The target is a LytTR family transcriptional regulator from Chitinophagaceae, possibly a single domain of it.

Target sequence: MDQQEWKACAFPHPEKYKRRFLIRINEKLIPIGVEDIAYFFVDNNITFIRTTDDKRYVLEHSLTELQSLLDPAQFFRINRAHLICFNAITGITVHHSGRLRLTLVPPFREEVFVSRDKVPDFKRWIGG

Starting binder: QPPPKLSYDFVVKRLRGRWYVVVYEAEESNPPAPTGVRLVRFASRADAERFKRRGEARVRAAQ

Structure prediction before any mutation:
Amino acid sequence: MDQQEWKACAFPHPEKYKRRFLIRINEKLIPIGVEDIAYFFVDNNITFIRTTDDKRYVLEHSLTELQSLLDPAQFFRINRAHLICFNAITGITVHHSGRLRLTLVPPFREEVFVSRDKVPDFKRWIGG
Amino acid sequence: QPPPKLSYDFVVKRLRGRWYVVVYEAEESNPPAPTGVRLVRFASRADAERFKRRGEARVRAAQ
């Protein structure tokens, strides 16, 4: 009986989430690994990547589409305009409106809030 | 100290059913540092392509 290696093993399941985005800028092709993405945000209904080294690129996906493509352990939809990576969060502050204010790296130009309806799920996602 | 030189890339895209020129702006440093991205919306592809051509020409003329 030599089943221990696979039944009790903490080996990760095969990945079924997107690993990279390919950005085309005319003749340039720029691969962006998911590990290099700090967050996605929406401005005027257009989706952007913000990378950990503070580059910005336009995507054709909606945030809802991105949620289905990305690992939910790593990315969380905090409001209708932001889908953030855990590692981008450097501060969490309780706001009197019942929302949570987040400090992100790279910093966003406006205050970033976890919407009230998402606060309980966000707390579970952070760890509990 | 002198202002940093900027480079521009103009890309015509259809996003959310509308035509845009995406303007990627970067500082010409080593390595180049992106300073921003802007979108300009157009009613037609032809108008977007014309904006792109004009923008590229202005960049060439400024060099």

All structures here are predicted, and the binding outcomes are computed from them rather than measured.

Round 1 gives the binder tryptophan in place of Asp9, serine in place of Val37 and phenylalanine in place of Leu39. Against the starting design, the first baseline, this variant is predicted to bind far more weakly. Asp9 forms a salt bridge with target Lys28, Val37 rests on target Phe48, and Leu39 on target Ile46 and Phe48. The variant has no reliable pose, though losing a charge pair and disturbing a hydrophobic patch could both contribute.

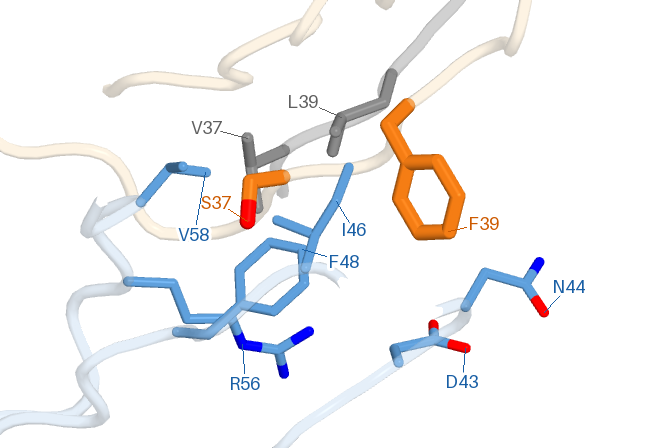
Phe39 and Ser37 near target Ile46 and Phe48, with old side chains gray, new ones orange and target residues blue. These views use one predicted model apiece and draw its polar contacts as dashes; the description keeps to bonds found in a majority of the models.

Round 2 puts phenylalanine in place of Pro32 and asparagine in place of Ala33. Predicted binding goes up, and this becomes the baseline. Neither old loop residue holds a steady contact. Phe32 now lies against target Lys28 and Ile30 and hydrogen-bonds through its backbone to target Tyr57, while Asn33 hydrogen-bonds to target Lys55. Binder Pro31 and Pro34 gain backbone bonds too, so the benefit probably comes from engaging the whole loop.

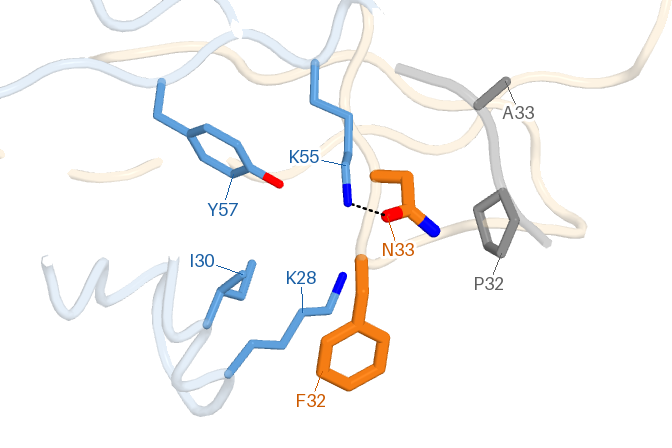
Phe32 and Asn33 near target Lys28, Ile30 and Lys55, with the old binder overlaid on the new pose.

Round 3 has aspartate in place of Lys13 and histidine in place of Leu15. Think of it as a large downgrade to predicted binding. The salt bridge from Lys13 to target Glu60 disappears, as expected for a reversed charge. His15 keeps target Ile46 but trades Val58 and Glu60 for Asn45, and neighboring binder Arg16 loses its hydrogen bonds to the target backbone.

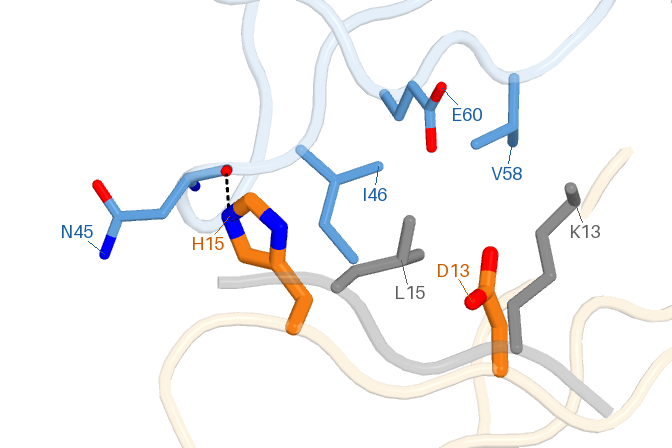
His15 and Asp13 near target Asn45, Ile46 and Glu60.

Round 4 tries glutamine in place of Arg16, arginine in place of Tyr24 and valine in place of Leu39; binding drops sharply, per the model. In the baseline, Arg16 bonds to the backbone of target Asn45 and His61, while Tyr24 covers target Ile25 and Tyr57 and bonds to the backbone of Val58. No dependable pose emerges, perhaps because several anchors go at once.

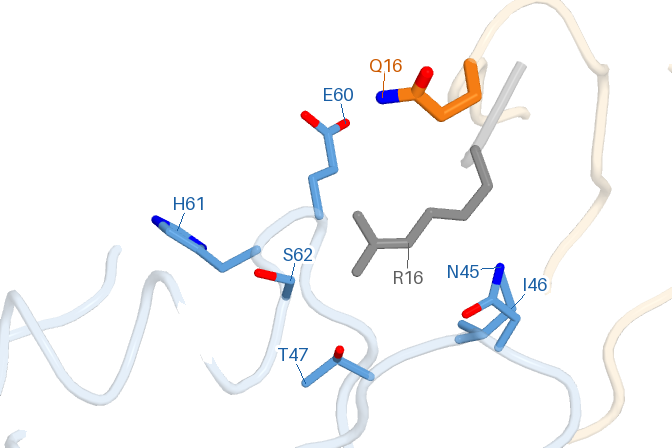
Gln16 near target Asn45, His61 and Ser62, with the variant overlaid on the earlier pose.

With leucine in place of both Phe10 and Val11, and alanine in place of Val37, one would expect the round 5 variant to bind more weakly than the baseline. Leu10 retains the backbone bond to target Asn26, and Leu11 adds that residue to its Ile25 contact. Ala37 still reaches target Phe48, presumably covering less of it. Elsewhere, binder Lys52 loses its hydrogen bond to target Asn26.

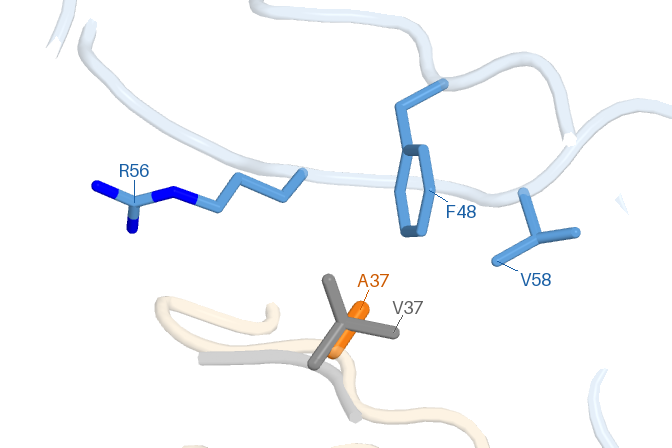
Ala37 near target Phe48, Arg56 and Val58.

Consider round 6, with threonine in place of Arg16, glutamine in place of Tyr24 and glutamate in place of Pro34. It badly hurts predicted binding. Besides the Arg16 and Tyr24 anchors, it removes a proline that sits against target Tyr57. Without a trustworthy pose, the loss of ring surfaces there is only a possible explanation.

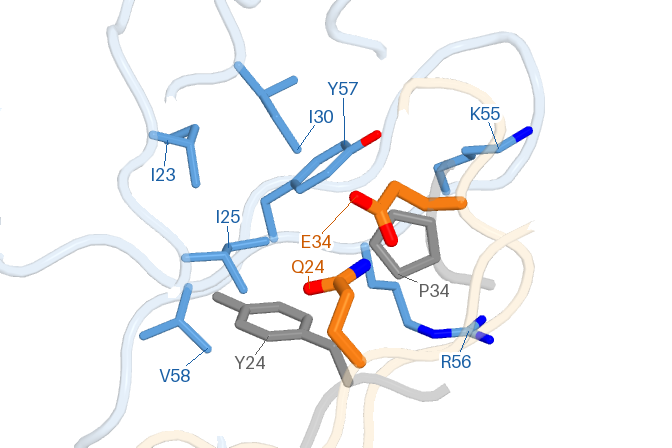
Glu34 and Gln24 near target Ile25, Arg56 and Tyr57.

Round 7 brings leucine in place of Val22, proline in place of Leu39 and glutamate in place of Gly55. This variant is predicted to bind tighter than the baseline and replaces it. Leu22 keeps target Val58, Pro39 keeps target Ile46 and Phe48, and Glu55, in the binder's helix, makes no steady contact. Binder Val37 gains target Tyr57 and Val58, suggesting a snugger hydrophobic fit, though no single mutation can be credited.

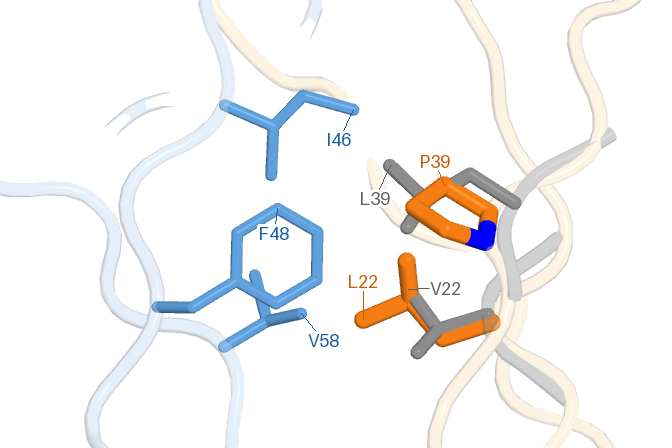
Pro39 and Leu22 near target Ile46, Phe48 and Val58.

Round 8 puts methionine in place of Leu22, tryptophan in place of Phe32 and arginine in place of Lys52. Computed binding goes down. Met22 still meets target Val58, but Trp32 keeps only target Lys28, losing Ile30 and the bond to Tyr57; its larger ring may fit poorly. Arg52 drops the hydrogen bond to target Asn26.

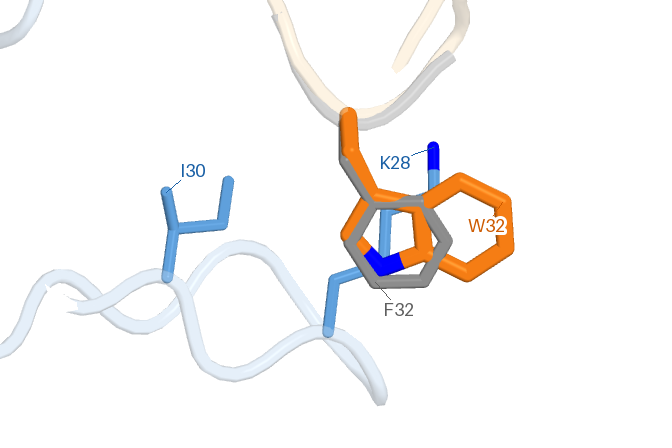
Trp32 near target Lys28 and Ile30.

Round 9 has methionine in place of Phe10, tyrosine in place of Arg16 and glutamine in place of Phe32. It amounts to a predicted downgrade. Met10 preserves the backbone bond to target Asn26. Tyr16 touches target Asn45 without arginine's hydrogen bond or its reach to Ser62. Polar Gln32 gives up target Ile30, and the loop's backbone bonds to target Arg56 are lost.

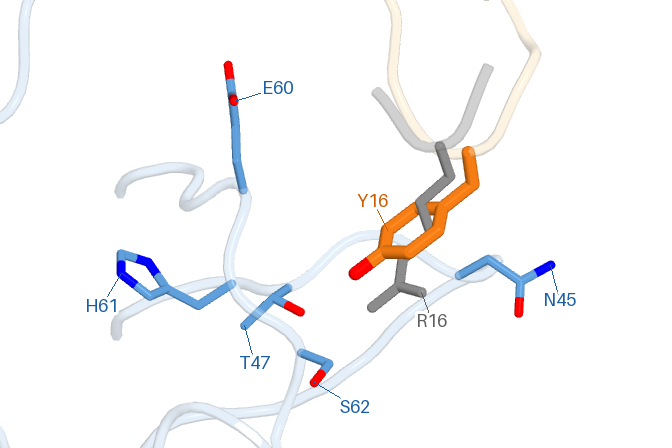
Tyr16 near target Asn45 and Ser62.

Round 10 tries leucine in place of Arg16, tryptophan in place of Pro34 and tyrosine in place of Thr35; modelled binding drops. Trp34 adds target Ile25, Lys28 and Ile30, but binder Phe32 loses Ile30, as though the rings compete for it. Tyr35 lacks threonine's contact with target Lys55, and Leu16 retains only target Asn45.

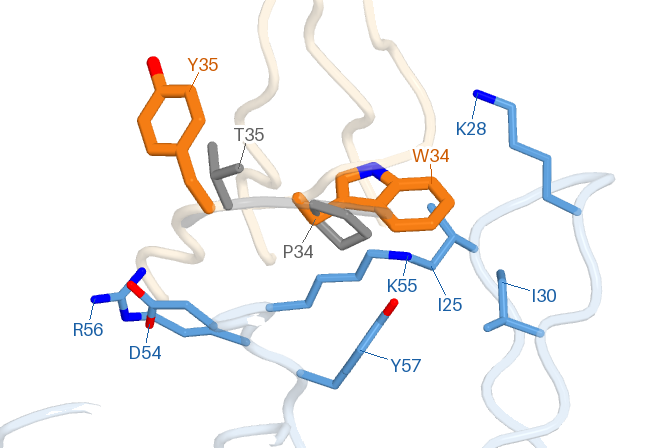
Trp34 and Tyr35 near target Ile25, Ile30, Lys55 and Tyr57.

With glutamate in place of Asp9, tyrosine in place of Phe10 and leucine in place of Arg16, the round 11 variant is expected to bind more weakly. Glu9 keeps the salt bridge to target Lys28 and adds a hydrogen bond to Asn26, which Tyr10 still holds through its backbone. The likelier costs are Leu16, which again misses target Ser62 and the Asn45 bond, and binder Pro31 losing its bond to target Lys28.

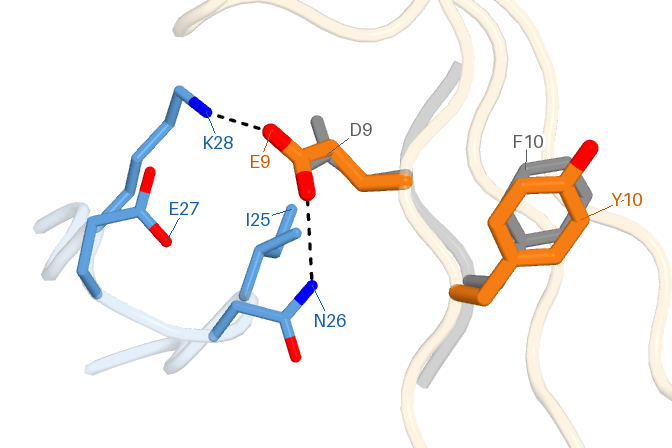
Glu9 and Tyr10 near target Asn26, Glu27 and Lys28.

Consider round 12, with histidine in place of Leu15 and methionine in place of Leu22. It greatly harms predicted binding. His15 keeps target Ile46 and Glu60 and bonds to the Asn45 backbone, while Met22 adds target Ile46. Binder Arg16 loses target Ser62, but the contacts hardly explain so large a fall. Since His15 also features in round 3, a polar ring may be unwelcome against Ile46.

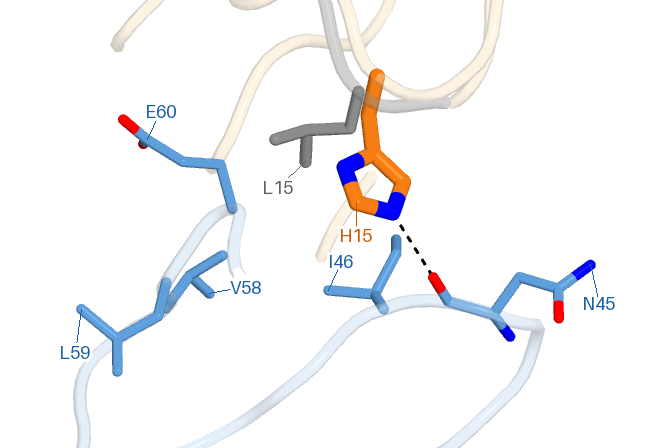
His15 near target Asn45, Ile46 and Glu60.

Round 13 brings methionine in place of Leu15, glutamine in place of Tyr24 and tryptophan in place of Phe32. Against the baseline, it is predicted to bind far more weakly, and it finds no convincing pose. Every variant lacking Tyr24 behaves this way, which suggests that its ring and its bond to target Val58 are central, although it is never mutated alone.

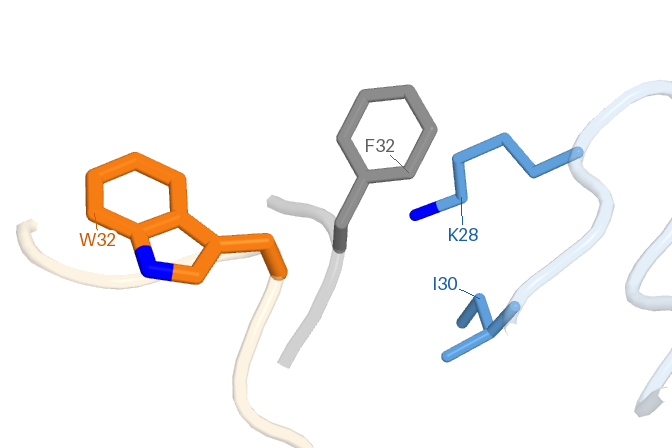
Trp32 beside target Lys28 and Ile30.

Round 14 puts leucine in place of Phe32, alanine in place of Val37 and arginine in place of Lys52. Predicted binding goes down. Leu32 reproduces the phenylalanine's contacts. Ala37, however, retains only target Arg56, losing Phe48, Tyr57 and Val58, probably because a methyl group is too small to span them. Arg52 again misses target Asn26.

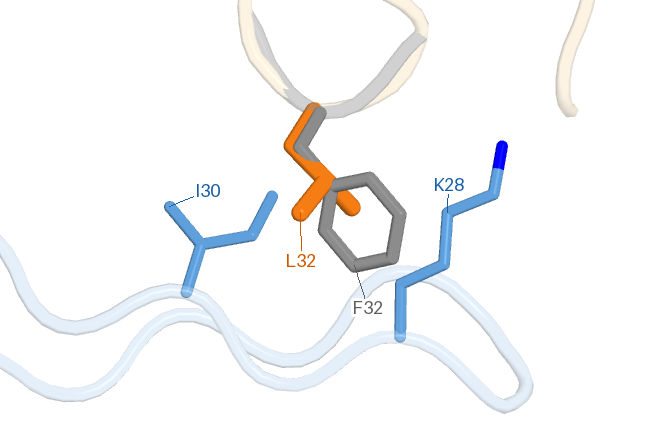
Leu32 near target Lys28 and Ile30.

Round 15 has isoleucine in place of Val23, alanine in place of Glu28 and aspartate in place of Asn30. Think of it as a predicted upgrade, carried forward as the baseline. Positions 23 and 28 have no steady contact before or after, and Asp30 only grazes target Lys55, as the asparagine does. Charge attraction might help, but the contacts do not explain the gain.

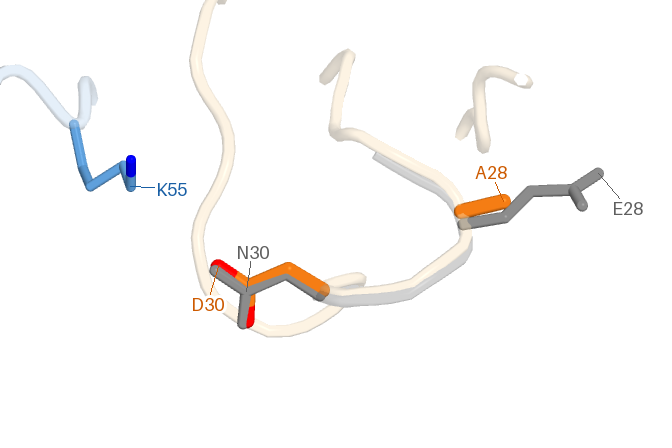
Asp30 and Ala28, with target Lys55.

Round 16 tries alanine in place of Leu15 and glutamate in place of Arg16; binding falls in the model. Ala15 only brushes target Ile46 and Asn45, and binder Lys13 shifts onto target Ile46 and Val58, perhaps filling the vacated space. Glu16 loses target Ser62 and brings a negative charge near target Glu60.

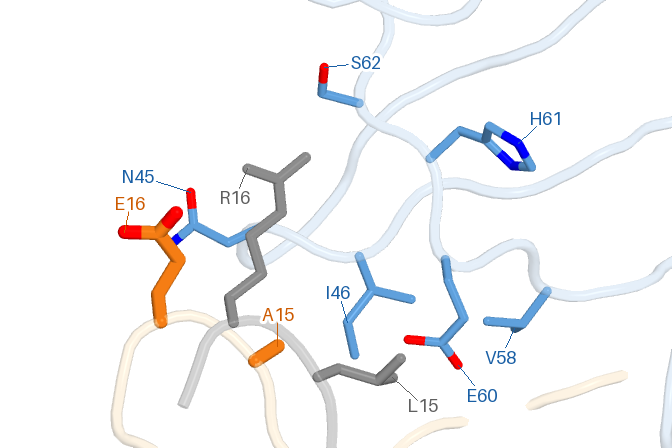
Glu16 and Ala15 near target Asn45, Ile46, Glu60 and Ser62.

With histidine in place of Val11, methionine in place of Asn33 and glutamine in place of Pro34, one would expect the round 17 variant to bind much more weakly. His11 adds hydrogen bonds to target Arg24 and Asn26. Met33, though, loses target Lys55, and Gln34 leaves target Tyr57 for Lys55 and Arg56. Binder Leu15 also comes off target Ile46, so the new polar contacts apparently cannot make up for the lost packing.

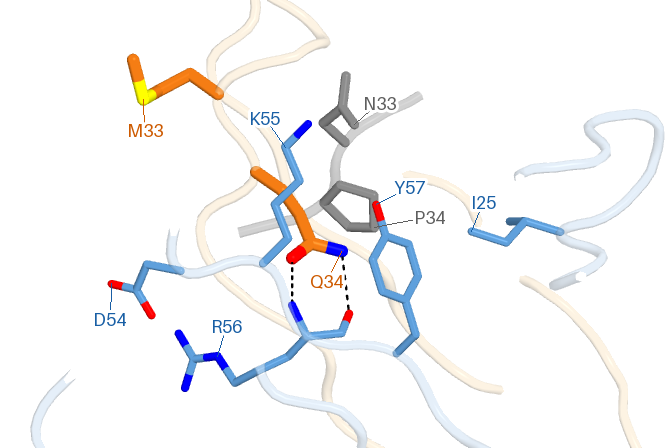
Gln34 and Met33 near target Lys55, Arg56 and Tyr57.

The best design is that of round 15, which includes the mutations of rounds 2 and 7 and is predicted to bind far better than the start, with a confidently modelled interface.

Final binder: QPPPKLSYDFVVKRLRGRWYVLIYEAEASDPFNPTGVRPVRFASRADAERFKRREEARVRAAQ

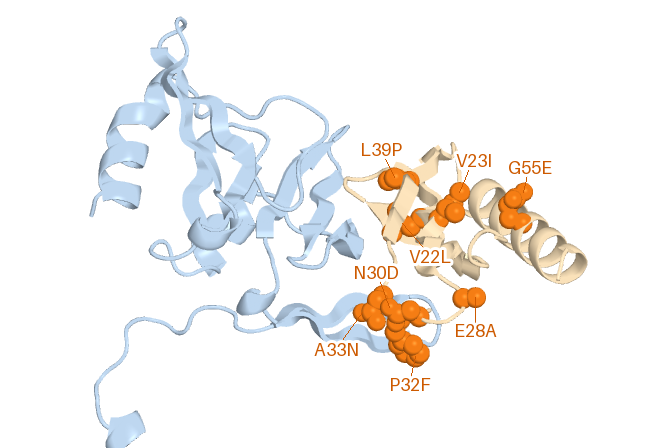
The final complex, with the target pale blue, the binder pale orange and changed side chains as orange spheres.

The predictions favor a binder that covers the target's exposed hydrophobic strand residues with well-fitted side chains: Tyr24 against target Ile25 and Tyr57, and aliphatic Leu15, Leu22, Val37 and Pro39 across target Ile46, Phe48 and Val58. They also favor an engaged loop, with Phe32 on target Lys28 and Ile30, Asn33 beside target Lys55, and Pro34 and Thr35 bonding through their backbones to target Arg56. Around the rim, they favor an acid at binder position 9 for target Lys28, Lys13 for target Glu60, Arg16 for target Asn45 and Ser62, and Lys52 for target Asn26.

Since mutations always come in groups, these preferences are inferences. The predictions argue against replacing binder Tyr24, Arg16 or Pro34, against histidine at 15, against alanine at 15 or 37, and against tryptophan at 32 or arginine at 52. Extra contacts appear to be worth little when they displace existing ones.